Binding a DUF1795 protein with a small helical contact surface

A lysine on one of the target's strands lay against the binder's helix, offering both a hydrocarbon stem and a charged tip. The target was a DUF1795 domain-containing protein from Polyangiaceae, possibly one domain of it, and the binder a 65-residue minibinder. All structures and binding effects here came from calculation, not experiment.

Target: MSDYIIDEASISLPSGWFDRSLNVLGPEPTQDEFKVLISRNEQNGRSLDSFVDQQVKDLSQRLPWFEIQRRGERTVAGARALEVCSTFRDGKAEMFQHQVILAARGRFITITAASLKRVDEACSKTLEQLLATARFQTDR

Starting binder: MSEKDKIYEIIFRFRFADGEESEVRLLVRGPTPKYIENTARILRGHYLTHYDYIADDIEVEIEVR

That lysine, K35, met the binder's Y35, T39 and I42. Farther along the helix, the binder's G45, L48 and T49 hydrogen-bonded to the target's Q97, R62 and Q55, respectively. Each design was compared with the template, the best sequence so far, and its mutations were kept only if it became the new template.

The first design carried R41K, at a helix arginine that touched the target's A93 and L116. Predicted affinity held steady. The lysine kept only L116, suggesting that the A93 contact was dispensable.

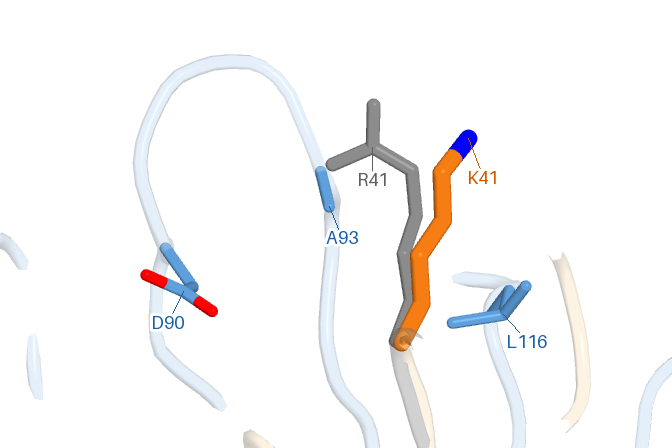
R41K near target D90, A93 and L116, with the old side chain gray, the new one orange and target residues blue. Dashes in these pictures mark polar contacts in a single prediction; the discussion ignores those that don't recur across predictions.

L48F+Y51T changed a leucine whose backbone bonded to the target's R62 and a loop tyrosine resting on its F51, Q54 and Q55. The calculation disfavored the pair. The binder could not be placed reliably, so contacts offered no explanation.

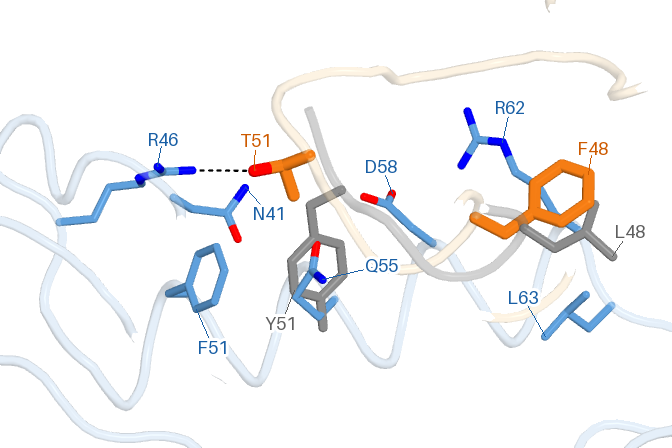
L48F+Y51T with target F51, Q55, R62 and L63.

L48N+H50F replaced the same leucine and a loop histidine that grazed the target's R40 and N41. Predicted affinity fell. Again the binding geometry was uncertain, and neither mutation could be singled out.

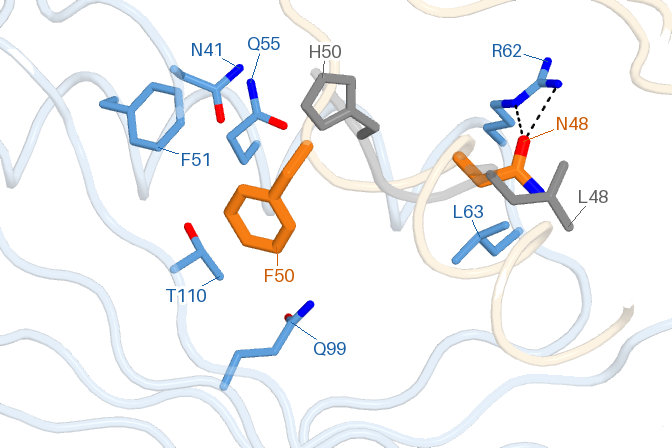
L48N+H50F with target N41, Q55, R62 and L63.

D5M altered a loop aspartate with no lasting target contact. The calculation was indifferent. The methionine reached the target's P29, while the binder's H50 gained hydrogen bonds and its Y51 lost its packing, changes that may have offset one another.

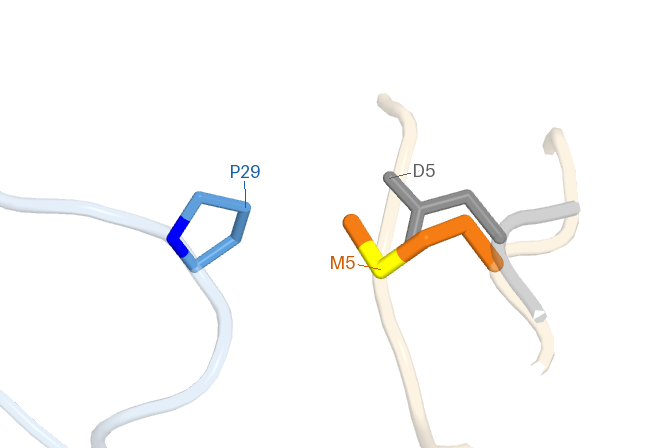
D5M beside target P29.

Y51P removed the tyrosine lying against the target's F51, Q54 and Q55. Predicted affinity rose, and this design became the template. Proline retained F51 and Q55. The binder's H50 now bonded to the backbone of target R40 and its L48 touched target D90, although its D52 lost polar links to target N41 and R46. Proline restricts the backbone and may have held the loop in a suitable shape.

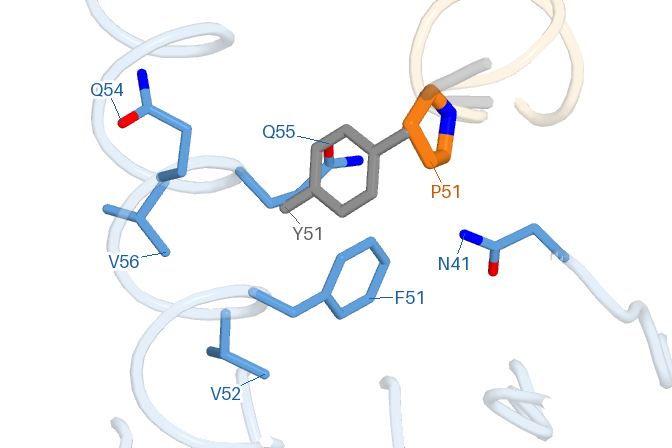
Y51P with target F51, Q54 and Q55.

H46T+L48M changed a helix histidine touching the target's L22 and L37, and the leucine beside its R62 and D90. This combination was disfavored by the calculation. Methionine added target L63 and F88, but threonine reached only L37, and the binder's H50 lost its bond to R40. A short, branched threonine may have covered the leucines poorly, though its effect was not isolated.

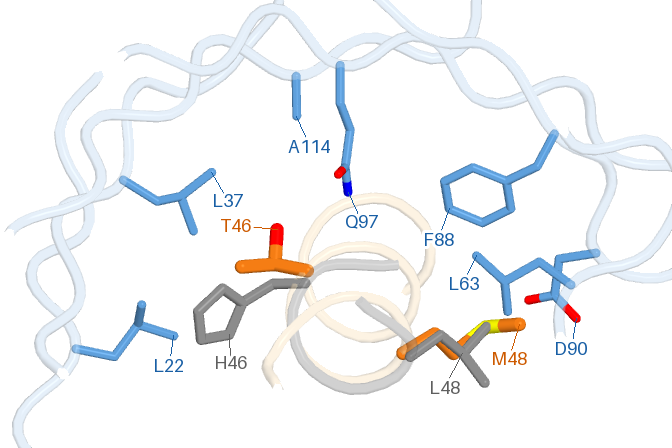
H46T+L48M with target L22, L37, L63, F88 and D90.

In Y35L+I42V, the original tyrosine touched the target's P29 and hydrogen-bonded to K35, while the isoleucine contacted K35, A114 and L116. Predicted affinity fell sharply. Leucine met target P29 and T30 but not K35, and valine lost A114. Thinner coverage around the target's lysine was a plausible cause, but this design alone could not divide the blame.

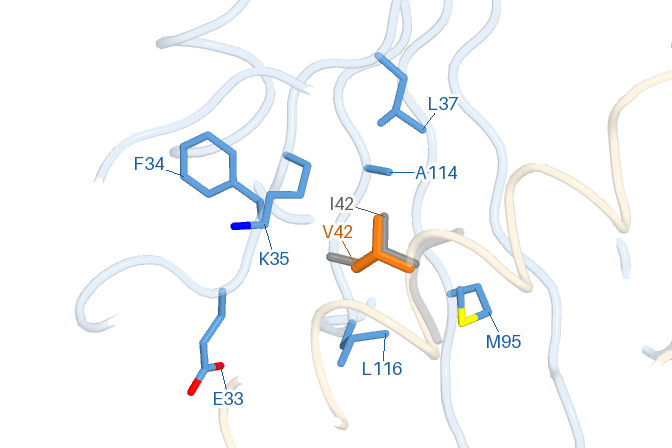
The I42V mutation of this pair, with target K35, A114 and L116.

R41L put a nonpolar residue in place of the arginine touching the target's A93 and L116. Predicted affinity was essentially unchanged. Leucine kept both contacts, implying that this position supplied hydrocarbon surface and needed no charge.

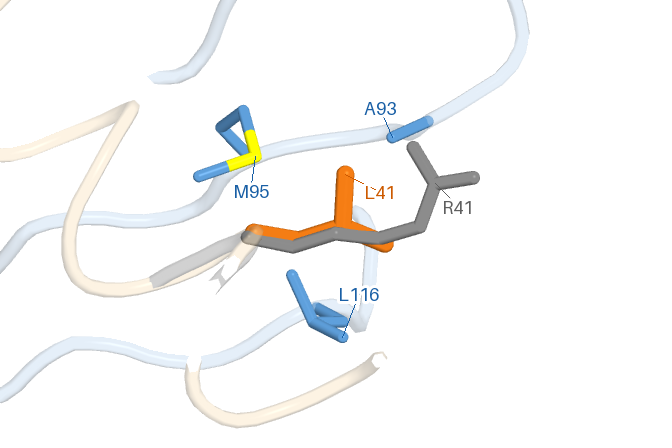
R41L with target A93, M95 and L116.

R41K+H50D changed that arginine and the histidine bonded to the backbone of target R40. The calculation favored the pair, which entered the template. Lysine touched only L116, while the binder's D50 and D52 both hydrogen-bonded to the target's N41, whose amide suits carboxylate partners. Since R41K had been neutral alone, H50D was the likelier contributor, although it was never tested by itself.

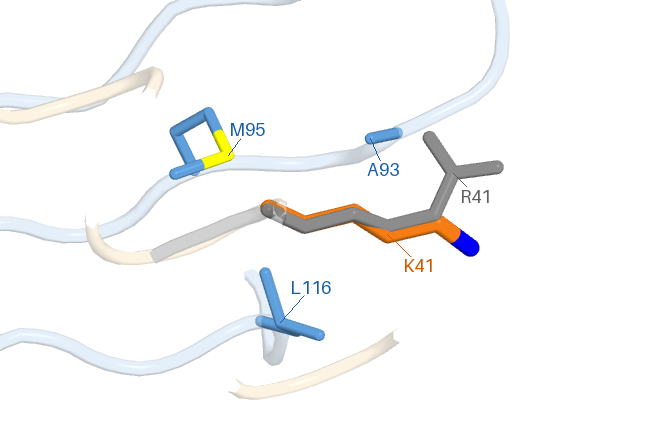
The R41K mutation of this pair, with target A93, M95 and L116.

Y8R replaced a strand tyrosine that had no persistent contact with the target. Predicted affinity rose, making this the new template. Arginine made no steady contact either. Elsewhere, the binder's L26, V28 and Y35 settled against target V24, P29 and K35, respectively, while its P31 and I54 lost their contacts. The effect was presumably indirect, and the contacts did not reveal its cause.

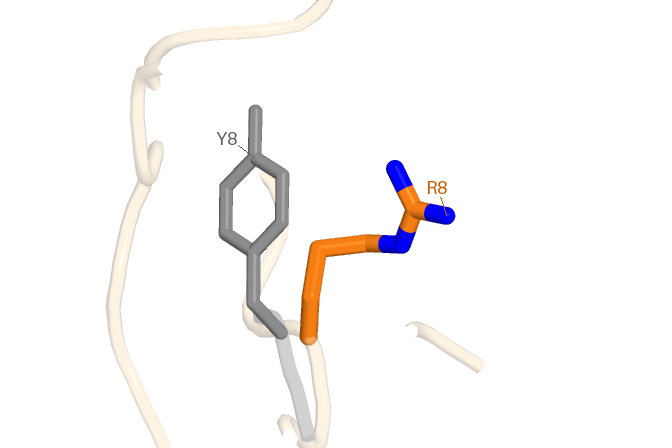
Y8R, with the old binder laid onto the new pose and no target residue near enough to draw.

H46L replaced the histidine over the target's L22 and L37. The calculation showed no preference. Leucine preserved both contacts and added target T112. Together with the earlier threonine, this suggested that reaching both leucines mattered more than histidine's polarity.

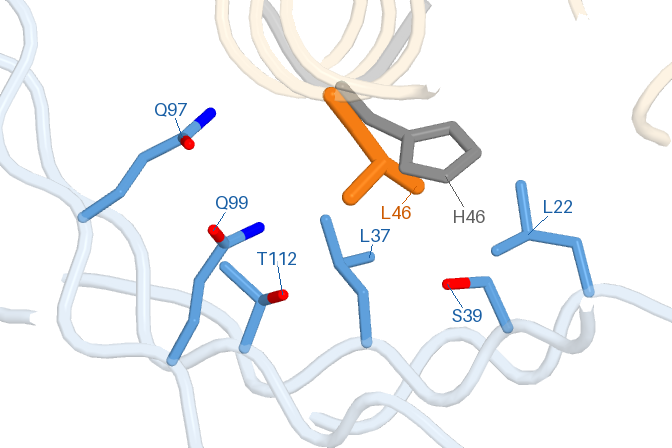
H46L with target L22, L37 and T112.

Y35L+G45N changed the tyrosine against the target's P29 and K35 and the glycine whose backbone bonded to its Q97. The design was strongly disfavored by the calculation. Leucine again lost K35. Asparagine met target F88, M95 and D90, but the Q97 bond disappeared, as did the binder's contacts from T39 to K35, I42 to L116 and R44 to D90. A side chain in place of glycine may have displaced the helix. Y35L was also suspect, being common to both steep declines.

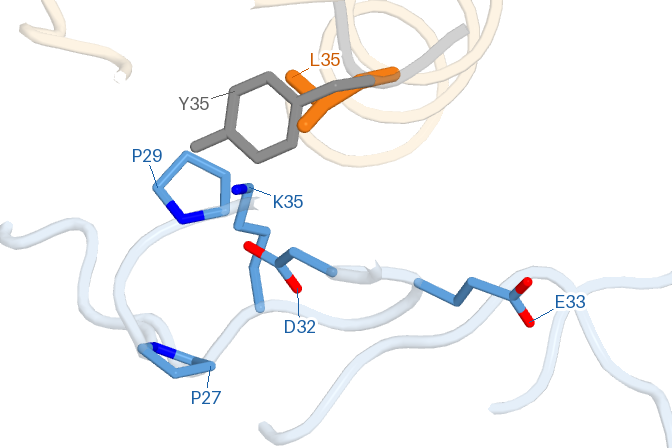
The Y35L mutation of this pair, with target P29, E33 and K35.

V28S altered a strand valine resting on the target's P29. Predicted affinity barely moved. Serine only brushed the proline, and the binder's T39 lost its bond to target K35. A new salt bridge from binder E20 to target R20 may have compensated.

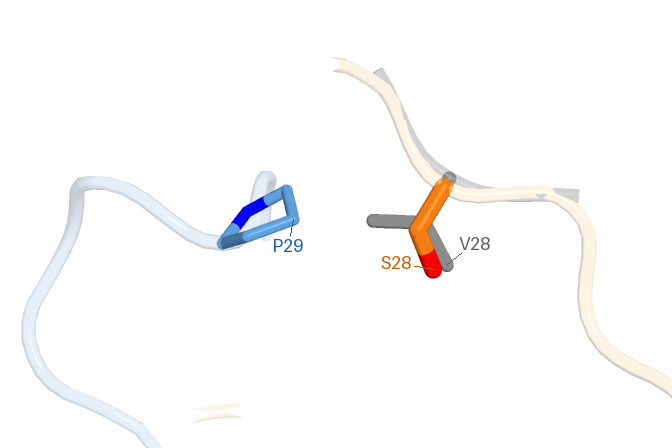
V28S beside target P29.

I42N+L48Y replaced the isoleucine nestled among the target's F34, K35, A114 and L116, and the leucine beside its R62 and D90. A fall in predicted affinity followed. Asparagine lost F34 and L116, tyrosine added target L63, and the binder's R44 lost its packing against D90. An amide probably suited the largely nonpolar pocket poorly, but every other design that changed L48 had also declined.

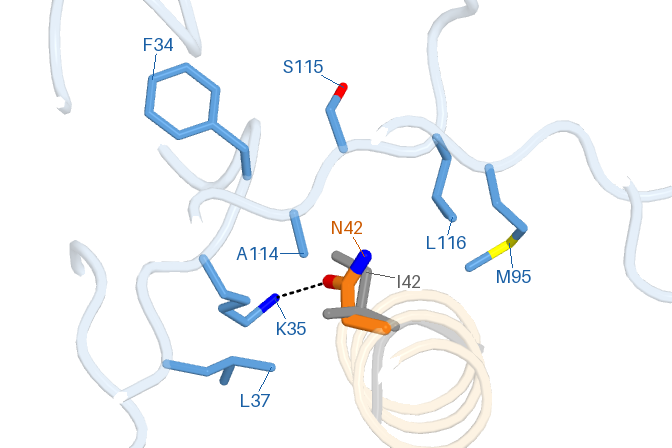
The I42N mutation of this pair, with target F34, K35, A114 and L116.

I42V alone shortened the isoleucine in that same pocket. Predicted affinity stayed level. Valine kept only the target's L116, so filling the pocket completely seemed unnecessary. This pointed to Y35L as the main liability in Y35L+I42V, although the template had since changed.

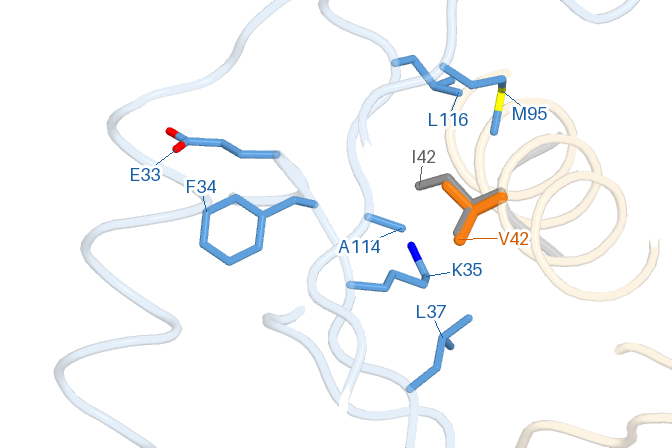
I42V with target F34, K35, A114 and L116.

I42L moved the branch of the side chain touching the target's F34, K35, A114 and L116. It was neither favored nor disfavored by the calculation. Leucine kept all those neighbors and added target S115, consistent with a pocket that accepted several aliphatic shapes.

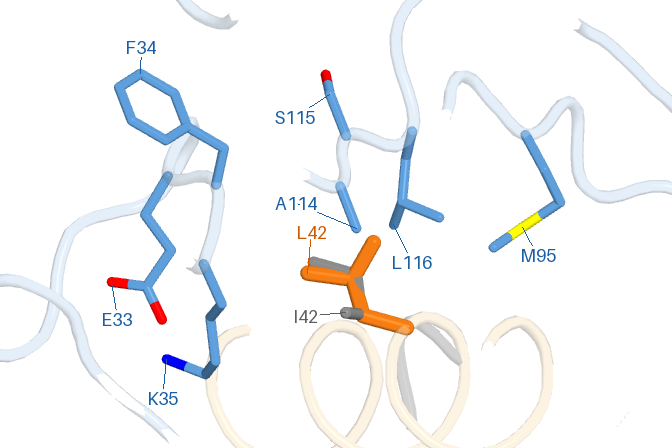
I42L with target F34, K35, A114, S115 and L116.

R44I removed a helix arginine that lay against the target's D90 and formed a salt bridge with it. Predicted affinity remained about the same. Isoleucine scarcely reached D90, while the binder's D56 paired with target R62. Either the original bridge contributed little or the new one made up for it.

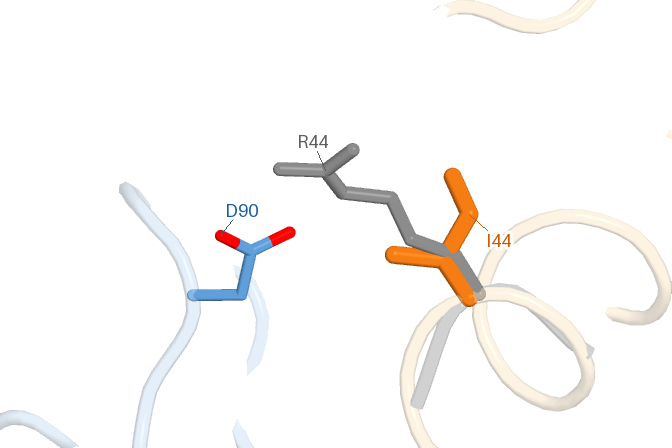
R44I beside target D90.

The best design overall carried Y8R+R41K+H50D+Y51P. Its predicted affinity was far above that of the starting binder, and its interface was modelled with confidence.

Final binder: MSEKDKIREIIFRFRFADGEESEVRLLVRGPTPKYIENTAKILRGHYLTDPDYIADDIEVEIEVR

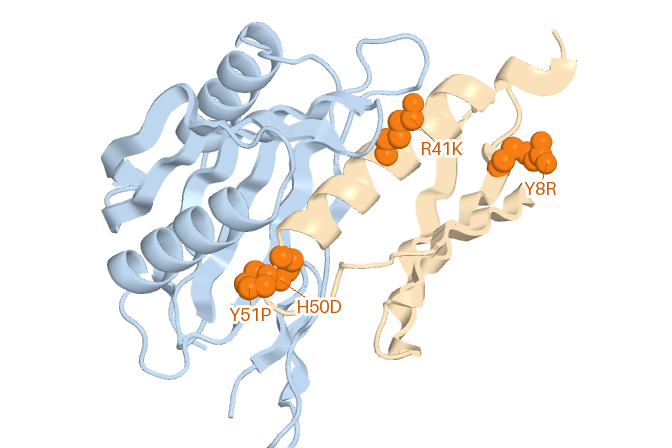
The whole final complex, with the target pale blue, the binder pale orange and side chains that differ from the start as orange spheres.

For this target, the predictions favored a helix laid across the strands and followed by a loop that gripped the neighboring surface. On the binder, they supported tyrosine at 35 against the target's P29 and K35, an aliphatic residue at 42 near L116, and histidine or leucine at 46 over L22 and L37. Binder G45, L48 and T49 supplied hydrogen bonds to target Q97, R62 and Q55 and were best left in place. In the loop, the predictions favored proline at 51 against target F51 and Q55, with aspartates at 50 and 52 facing target N41. Arginine at 8 helped without touching the target, while positions 28, 41 and 44 tolerated changes in polarity or charge.

The mutations to avoid, judged only from pairs, were above all leucine at 35 and asparagine at 45, followed by asparagine at 42, threonine at 46 and replacements of L48. Extra contacts alone did not reliably raise predicted affinity.